# A helical binder against a bacterial GntR-type domain

An arginine stands in the short loop joining two strands of this bacterial HTH gntR-type domain-containing protein, offering a positive charge at its tip and a stalk of carbon atoms beneath. This loop and the neighbouring helices form the site addressed here by a 66-residue minibinder.

Target sequence: MNFKESRPIYLQIADRIMDEIMQHAYSEGGRIPSVREYAATVEVNANTVVRSFDWLQQQEIIFNRRGIGYFVSEGACGTISRLRRREFEEEELPEMFRKMQMLGITADDIDHLYKQFIDTGK

Starting binder: MSEEELLADKKAAVKELKEEGGALYREAIASGDEEKAAIIADNYTDLIMQEKFKYEQKLERHRAAQ

Folding the sequences together gives this model.
């Protein structure tokens, strides 16, 4: 049985901000909204957004310039990509592999299906 | 670290931010730059919220270790 819990709200907010950076709504080196501005926009408690910003700062995706605001770090897109790949490989792939074992799906099957997906997803 | 020390550290950090932000704010007002003053106030409000959040996390961890 899979007992996964919902992703915490502060990480969902962090994910949204990372999406906005990857989509270039916020450019590397560019300014992002304040905690209070972002909280008002997404209609979430400012303390939750503080937690999201703190997490993003720990990942070096954003930083604060005192008296000016929060900014997207140089190289943030690369950092986000590596972080998301690591999370995919450590969390989603193992779950997928367990399902493959239960269904009798082999590595050769996945190789074929992936190549087919790439060919038809053009 | 005691809870008293954690609280003292938080109070000192918040006090420093209020003093620093206040000085920059007054400078901007004195130069007639109301937009800059608003940005300073908003940014230091966020920084103070972050210090309070950091304190709450440290306190929670300290109490869990008791």
């Amino acid at each position: 049985m899979n007992f996964k819990e919902s992703r915490p709200i502060y990480l969902q907010i962090a994910d949204r901000i990372m999406d906005e950076i990857m989509q270039h709504a916020y450019s590397e080196g560019g300014r992002i909204p304040s905690v209070r501005e972002y909280a008002a926009t997404v209609e979430v408690n400012a303390n939750t957004v503080v937690r999201s910003f703190d997490w993003l700062q720990q990942q070096e995706i954003i930083f604060n310039r005192r008296g000016i605001g929060y900014f997207v770090s140089e190289g943030a897109c690369g950092t986000i990509s590596r972080l998301r790949r690591r999370e995919f490989e450590e969390e989603e792939l193992p779950e997928m592999f367990r399902k493959m074992q239960m269904l009798g799906i082999t590595a050769d099957d996945i190789d074929h299906l992936y190549k087919q997906f790439i060919d038809t997803g053009k | 670290m005691s809870e008293e020390e954690l609280l003292a550290d938080k109070k000192a950090a918040v006090k420093e931010l209020k003093e620093e932000g206040g000085a920059l704010y007054r400078e901007a007002i004195a130069s007639g730059d109301e937009e800059k003053a608003a940005i300073i106030a908003d940014n230091y409000t966020d920084l103070i919220m972050q210090e309070k959040f950091k304190y709450e996390q440290k306190l929670e961890r300290h109490r869990a270790a008791q």

All structures here are computed rather than measured, as is every verdict on whether a change strengthens, weakens or maintains binding.

The arginine is the target's R66, followed by G67, I68, G69 and Y70. The target's helices contribute V35, R36 and E37 at one end of the site, and V50, F53 and D54 at the other. The binder lays its second helix across this surface, while its first helix reaches R66. Each mutant is compared with the working design, the best so far, which at first is the starting binder.

## The R66 loop and the helix beginning at V35

D42Y is a much poorer predicted binder than the working design. The binder's D42 hydrogen-bonds to the target's S34, despite lying near the like charge of E37. Tyrosine gives up that bond and leans on the target's R36, which the binder's T45 no longer touches. The ring is probably too bulky for this polar corner, and aspartate stays.

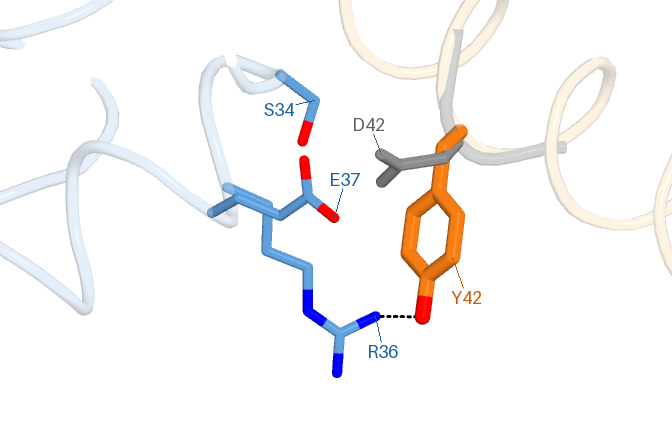
D42Y, with the old side chain in gray, the new one in orange, and the target's S34, R36 and E37 in blue. In every panel, a dashed line is a polar contact in that particular model; the description keeps to bonds found in a majority of the models.

E20F, in the first helix, gives a poorer predicted binder. The binder's E20 forms a salt bridge with the target's R66, whereas phenylalanine finds no lasting contact. The binder's N43 now rests against R66, but this apparently cannot make up for the lost charge pair.

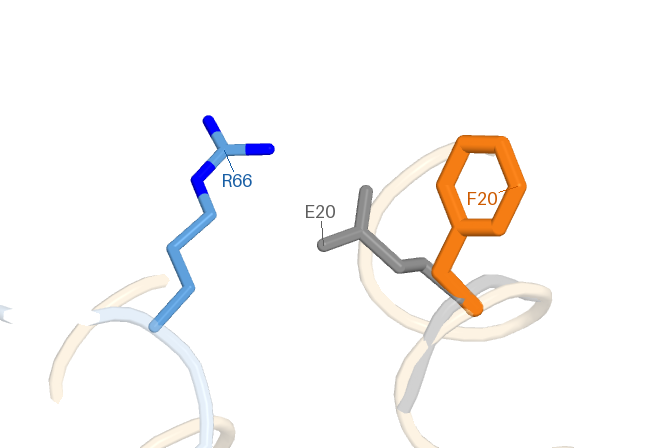
E20F beside the target's R66.

The L17K mutant is also a poorer predicted binder. The binder's leucine only grazes the target's R66, so there is little packing to lose. Lysine, however, brings a positive charge close to the arginine, and repulsion is the likely cost.

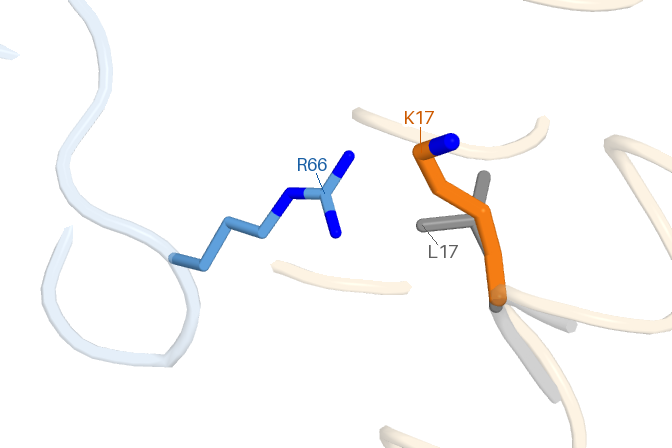
L17K and the target's R66.

With D46M, the design is a far poorer predicted binder. The binder's D46 packs against the target's V35 and Y70 and hydrogen-bonds to the backbone of V35. Methionine extends the packing to the target's V50, F53 and D54 but cannot keep that bond, and the binder's D42 also lets go of S34. Backbone NH groups at the start of a helix lack partners within it, which may explain why a carboxylate beside V35 is worth more than broader nonpolar contact.

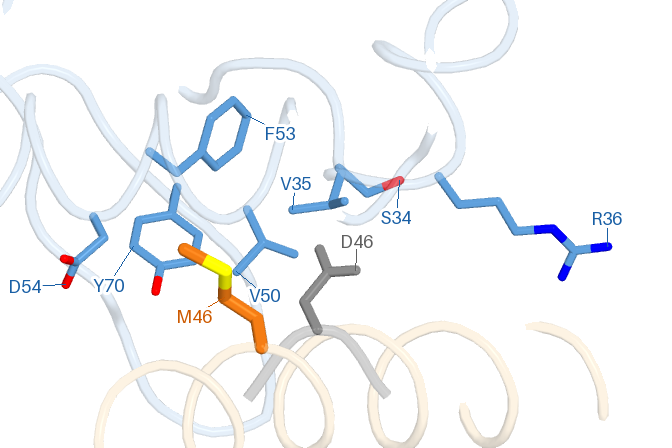
D46M among the target's S34, V35, R36, V50, F53, D54 and Y70.

Y44D makes a poorer predicted binder. The binder's tyrosine lies against the target's R66 and G67. Aspartate trades this packing for a salt bridge to R66, and the binder's L17 gains a backbone hydrogen bond with the same arginine. The ring's cover over the loop seems to count for more, perhaps because exposed polar contacts must compete with water.

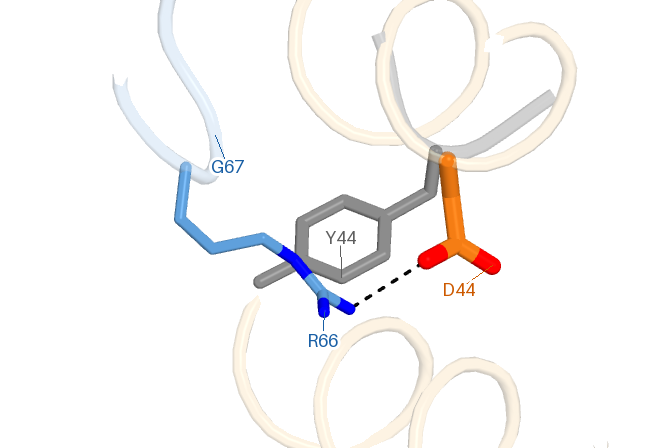
Y44D next to the target's R66 and G67.

D46F yields a poorer predicted binder, though the drop is smaller than with methionine. The ring packs on the target's V35, R36, A46 and V50, but the bond to the V35 backbone is gone, as is the one from the binder's D42 to S34. Two differently shaped hydrophobic residues thus lose the same polar links, supporting the inference that this position needs a hydrogen-bond acceptor.

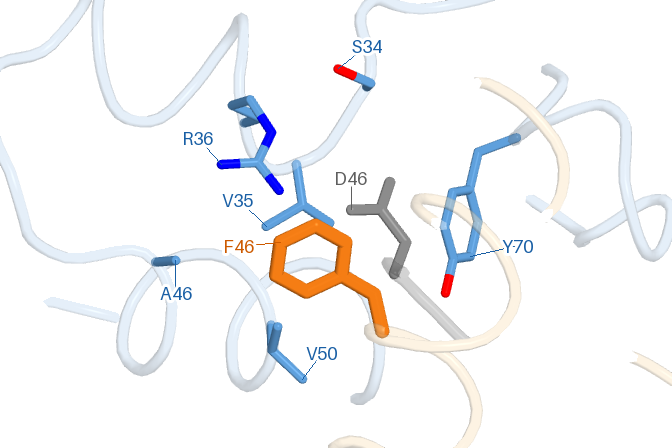
D46F with the target's S34, V35, R36, A46, V50 and Y70.

The D42K mutant is a much poorer predicted binder. Its complex cannot be modelled with confidence, so no new contacts can be described. Lysine might seem a good partner for the target's E37, but R36 is close too. Like tyrosine, it is also much larger than aspartate, so size may matter as well as charge.

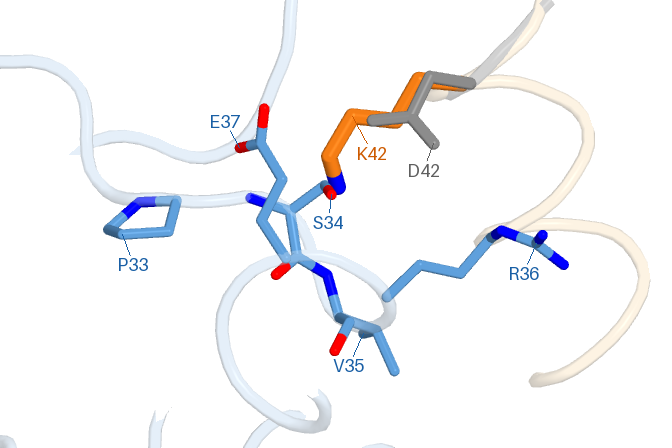
D42K, laid onto the working design's pose, near the target's P33, S34, V35, R36 and E37.

## The V50 patch and the backbone around G67

M49Y is a poorer predicted binder. The binder's methionine touches the target's V35 and V50, while tyrosine keeps only V50. Next door, the binder's Q50 leaves the target's Q57 and Y70 for D54 and the backbone of V50. A broad, rigid ring plausibly fits this spot less well than an aliphatic chain. The working design is still the starting binder.

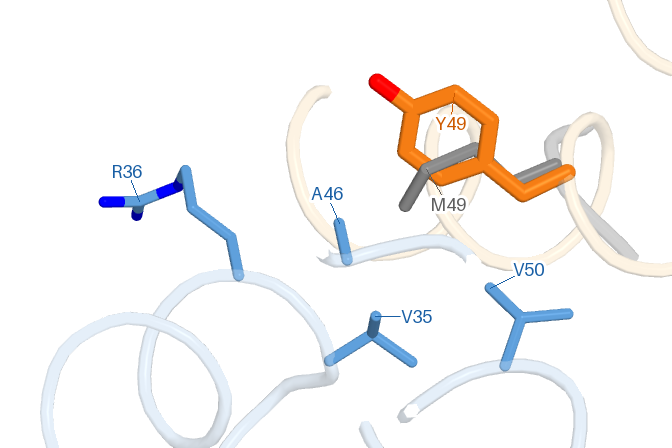
M49Y near the target's V35, R36, A46 and V50.

N43D produces a better predicted binder. The binder's asparagine hydrogen-bonds to the target's N64 and to the backbone of G67, and packs against G67 and I68. Aspartate, almost identical in shape, keeps all of this and also reaches G69. A charged acceptor may bond more strongly here, and it complements the positive character that the target's R65 and R66 give this region.

Elsewhere, the binder's T45 slips off R36, and its Q50 exchanges bonds with the target's Q57 and Y70 for one to the V50 backbone. N43D is carried into the working design.

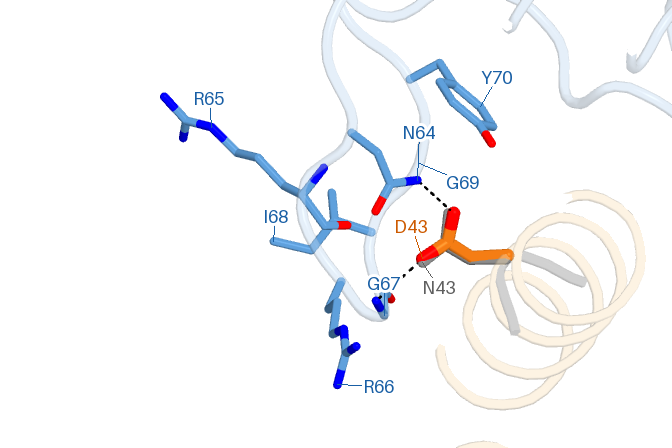
N43D against the target's N64, R65, R66, G67, I68, G69 and Y70.

Adding Q50M gives a better predicted binder again. In the working design, the binder's glutamine touches the target's V50 and hydrogen-bonds to its backbone. Methionine forgoes the bond and spreads across the target's V50, F53 and D54. Glutamine's shifting partners in earlier mutants suggest that it has no firmly preferred bond, whereas a flexible nonpolar chain can shield the valine and phenylalanine from water. The working design now carries N43D/Q50M.

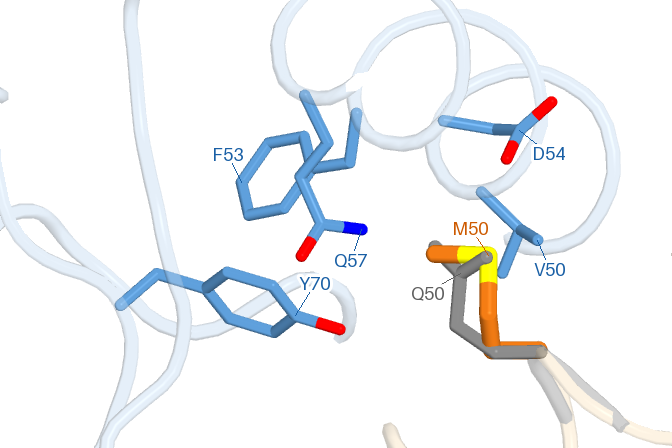
Q50M with the target's V50, F53, D54, Q57 and Y70.

## The rim of the site and the first helix

T45D is about as good a predicted binder as the working design. The binder's T45, back against the target's R36 in this design, becomes an aspartate that forms a salt bridge with it. The binder's D42 already pairs with R36 at this stage, so another acid may add little. Threonine is retained.

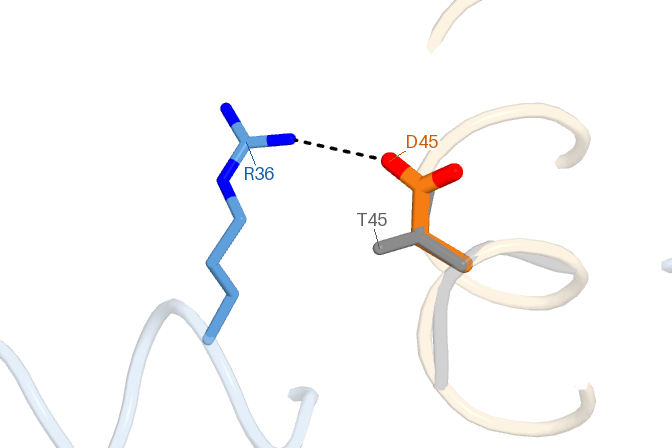
T45D beside the target's R36.

M49L is a comparable predicted binder. The binder's methionine now packs on the target's V35, A46 and V50, while leucine only brushes A46, N47 and V50. Since leucine loses V35 without penalty, the earlier cost of tyrosine more likely reflects its bulk than that missing contact. Methionine remains.

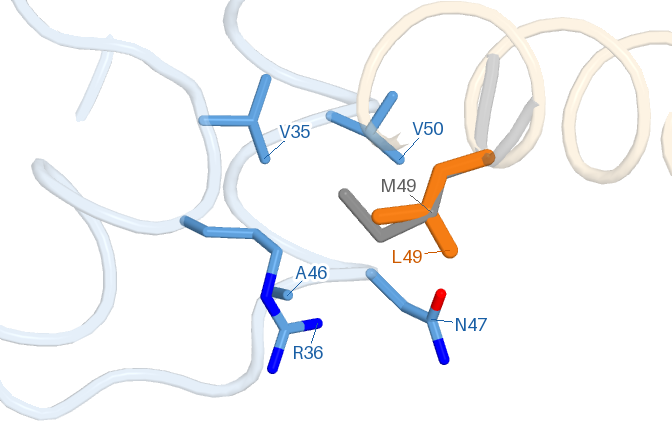
M49L with the target's V35, R36, A46, N47 and V50.

A23R leaves the design neither a better nor a poorer predicted binder. This first-helix position has no persistent contact with the target as either alanine or arginine, so the added charge has no evident partner there. The change is not kept.

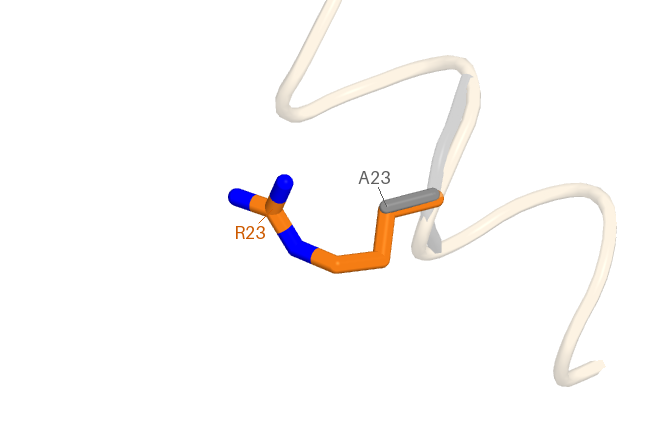
A23R, with no target residue close enough to be drawn.

The K11L mutant is an equally good predicted binder, or nearly so. Neither side chain engages the target, which probably explains why exchanging a charge for a hydrophobic group matters so little. Lysine stays.

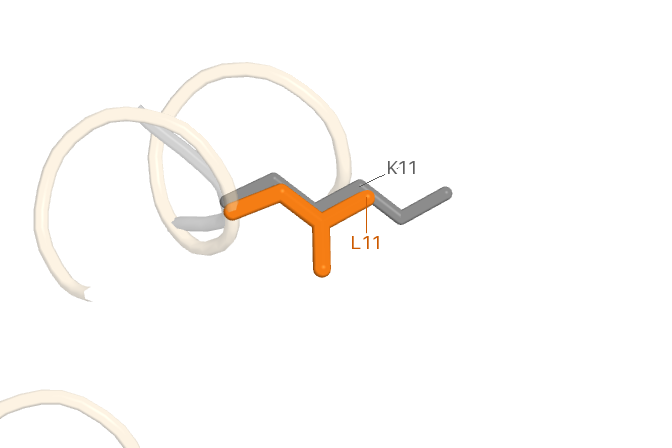
K11L, too far from the target for any of its residues to be drawn.

With D42S, the design is a similar predicted binder. The binder's aspartate pairs with the target's R36 but also sits near E37, while serine only just reaches S34. Losing an attraction and a repulsion together may roughly cancel. Set beside the tyrosine and lysine mutants, this suggests that small size matters more here than negative charge. The working design keeps aspartate.

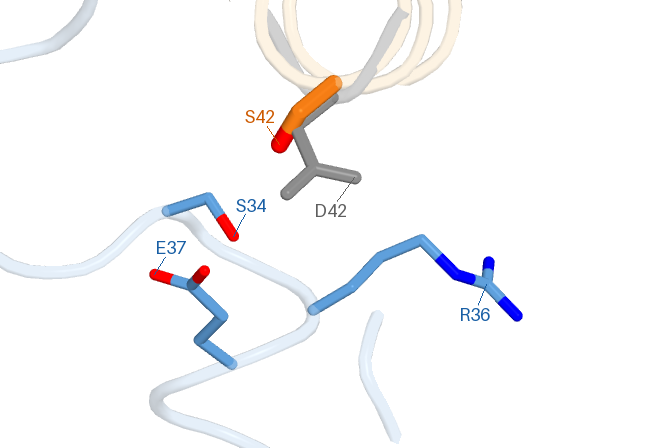
D42S near the target's S34, R36 and E37.

I29M is much the same as a predicted binder. One hydrophobic residue replaces another in the first helix, and neither holds a contact with the target. The change is set aside.

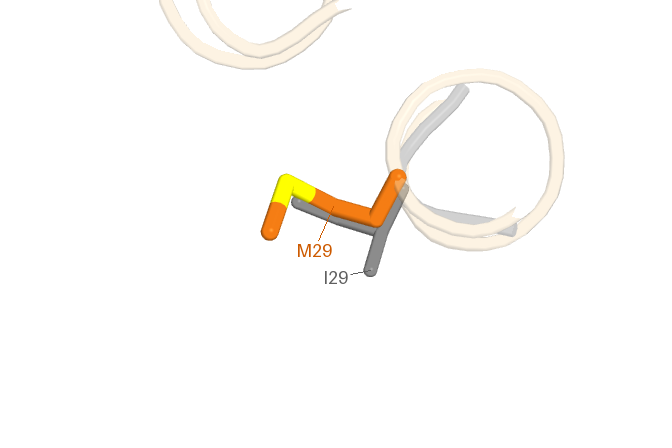
I29M, with no target residue within drawing range.

E4Q is an essentially equivalent predicted binder. It removes a charge near the binder's N-terminus, where neither glutamate nor glutamine makes steady contact with the target. It is not adopted.

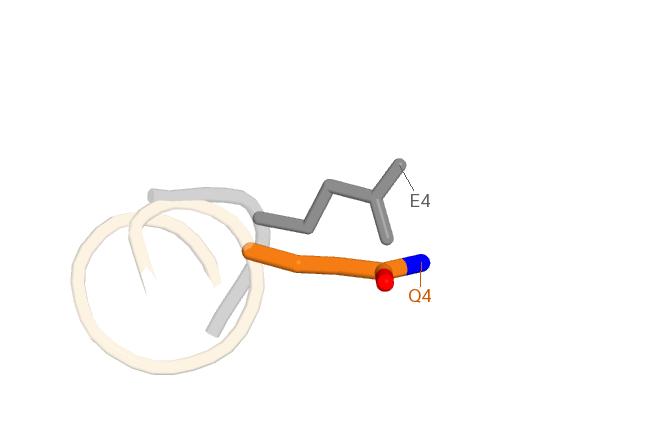
E4Q, with no target residue near enough to show.

L17M gives a predicted binder on a par with the working design. Methionine skims the target's R66 just as leucine does. Tolerance of this long, neutral chain supports the idea that charge is the trouble with lysine at this position. Leucine is retained.

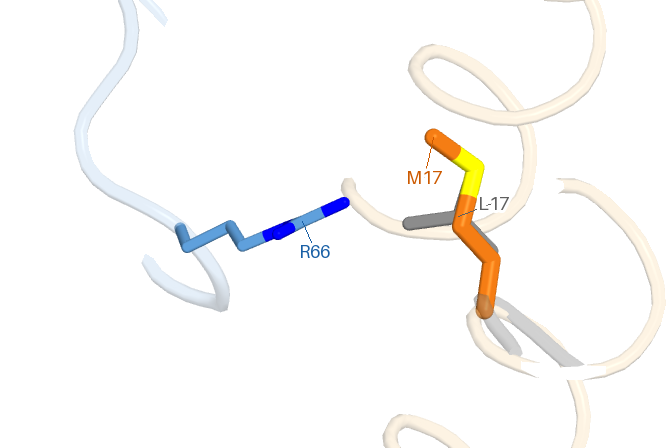
L17M beside the target's R66.

## The interface as a whole

The best design overall is N43D/Q50M, a far better predicted binder than the starting sequence, with a confidently modelled interface.

Final binder: MSEEELLADKKAAVKELKEEGGALYREAIASGDEEKAAIIADDYTDLIMMEKFKYEQKLERHRAAQ

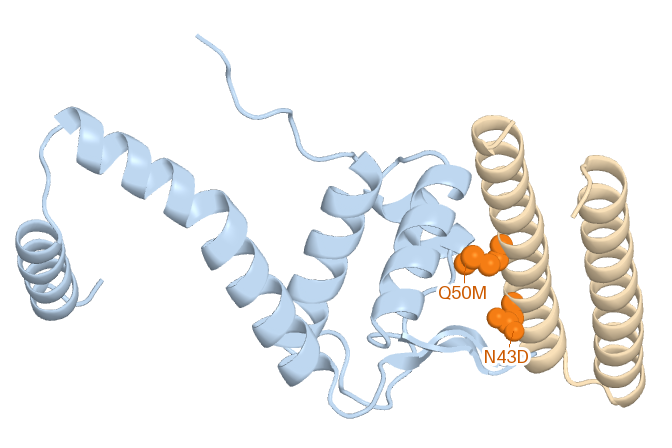
The final complex, with the target in pale blue, the binder in pale orange, and the side chains changed by N43D/Q50M as orange spheres.

The predictions favor a helix that combines short acidic side chains with nonpolar packing. The binder's D43 bonds to the target's N64 and G67 backbone, and its D46 to the V35 backbone, where hydrophobic replacements are best avoided. Around the target's R66 loop, the predictions favor an acid at binder position 20, a ring rather than aspartate at 44, and a neutral residue rather than lysine at 17. The binder's I39 and L47 also pack on this region, though neither is varied here.

At the target's V50 patch, the favored residues are methionine at binder position 50 and methionine or leucine, rather than tyrosine, at 49, with the binder's untested F53 packing alongside. Position 42 should stay small, as aspartate or serine. An extra salt bridge from position 45 brings no predicted gain, nor do the changes tried away from the interface. What the models favor is short acceptors at the target's exposed backbone, nonpolar cover over its V50 and F53, and no added positive charge beside its arginines.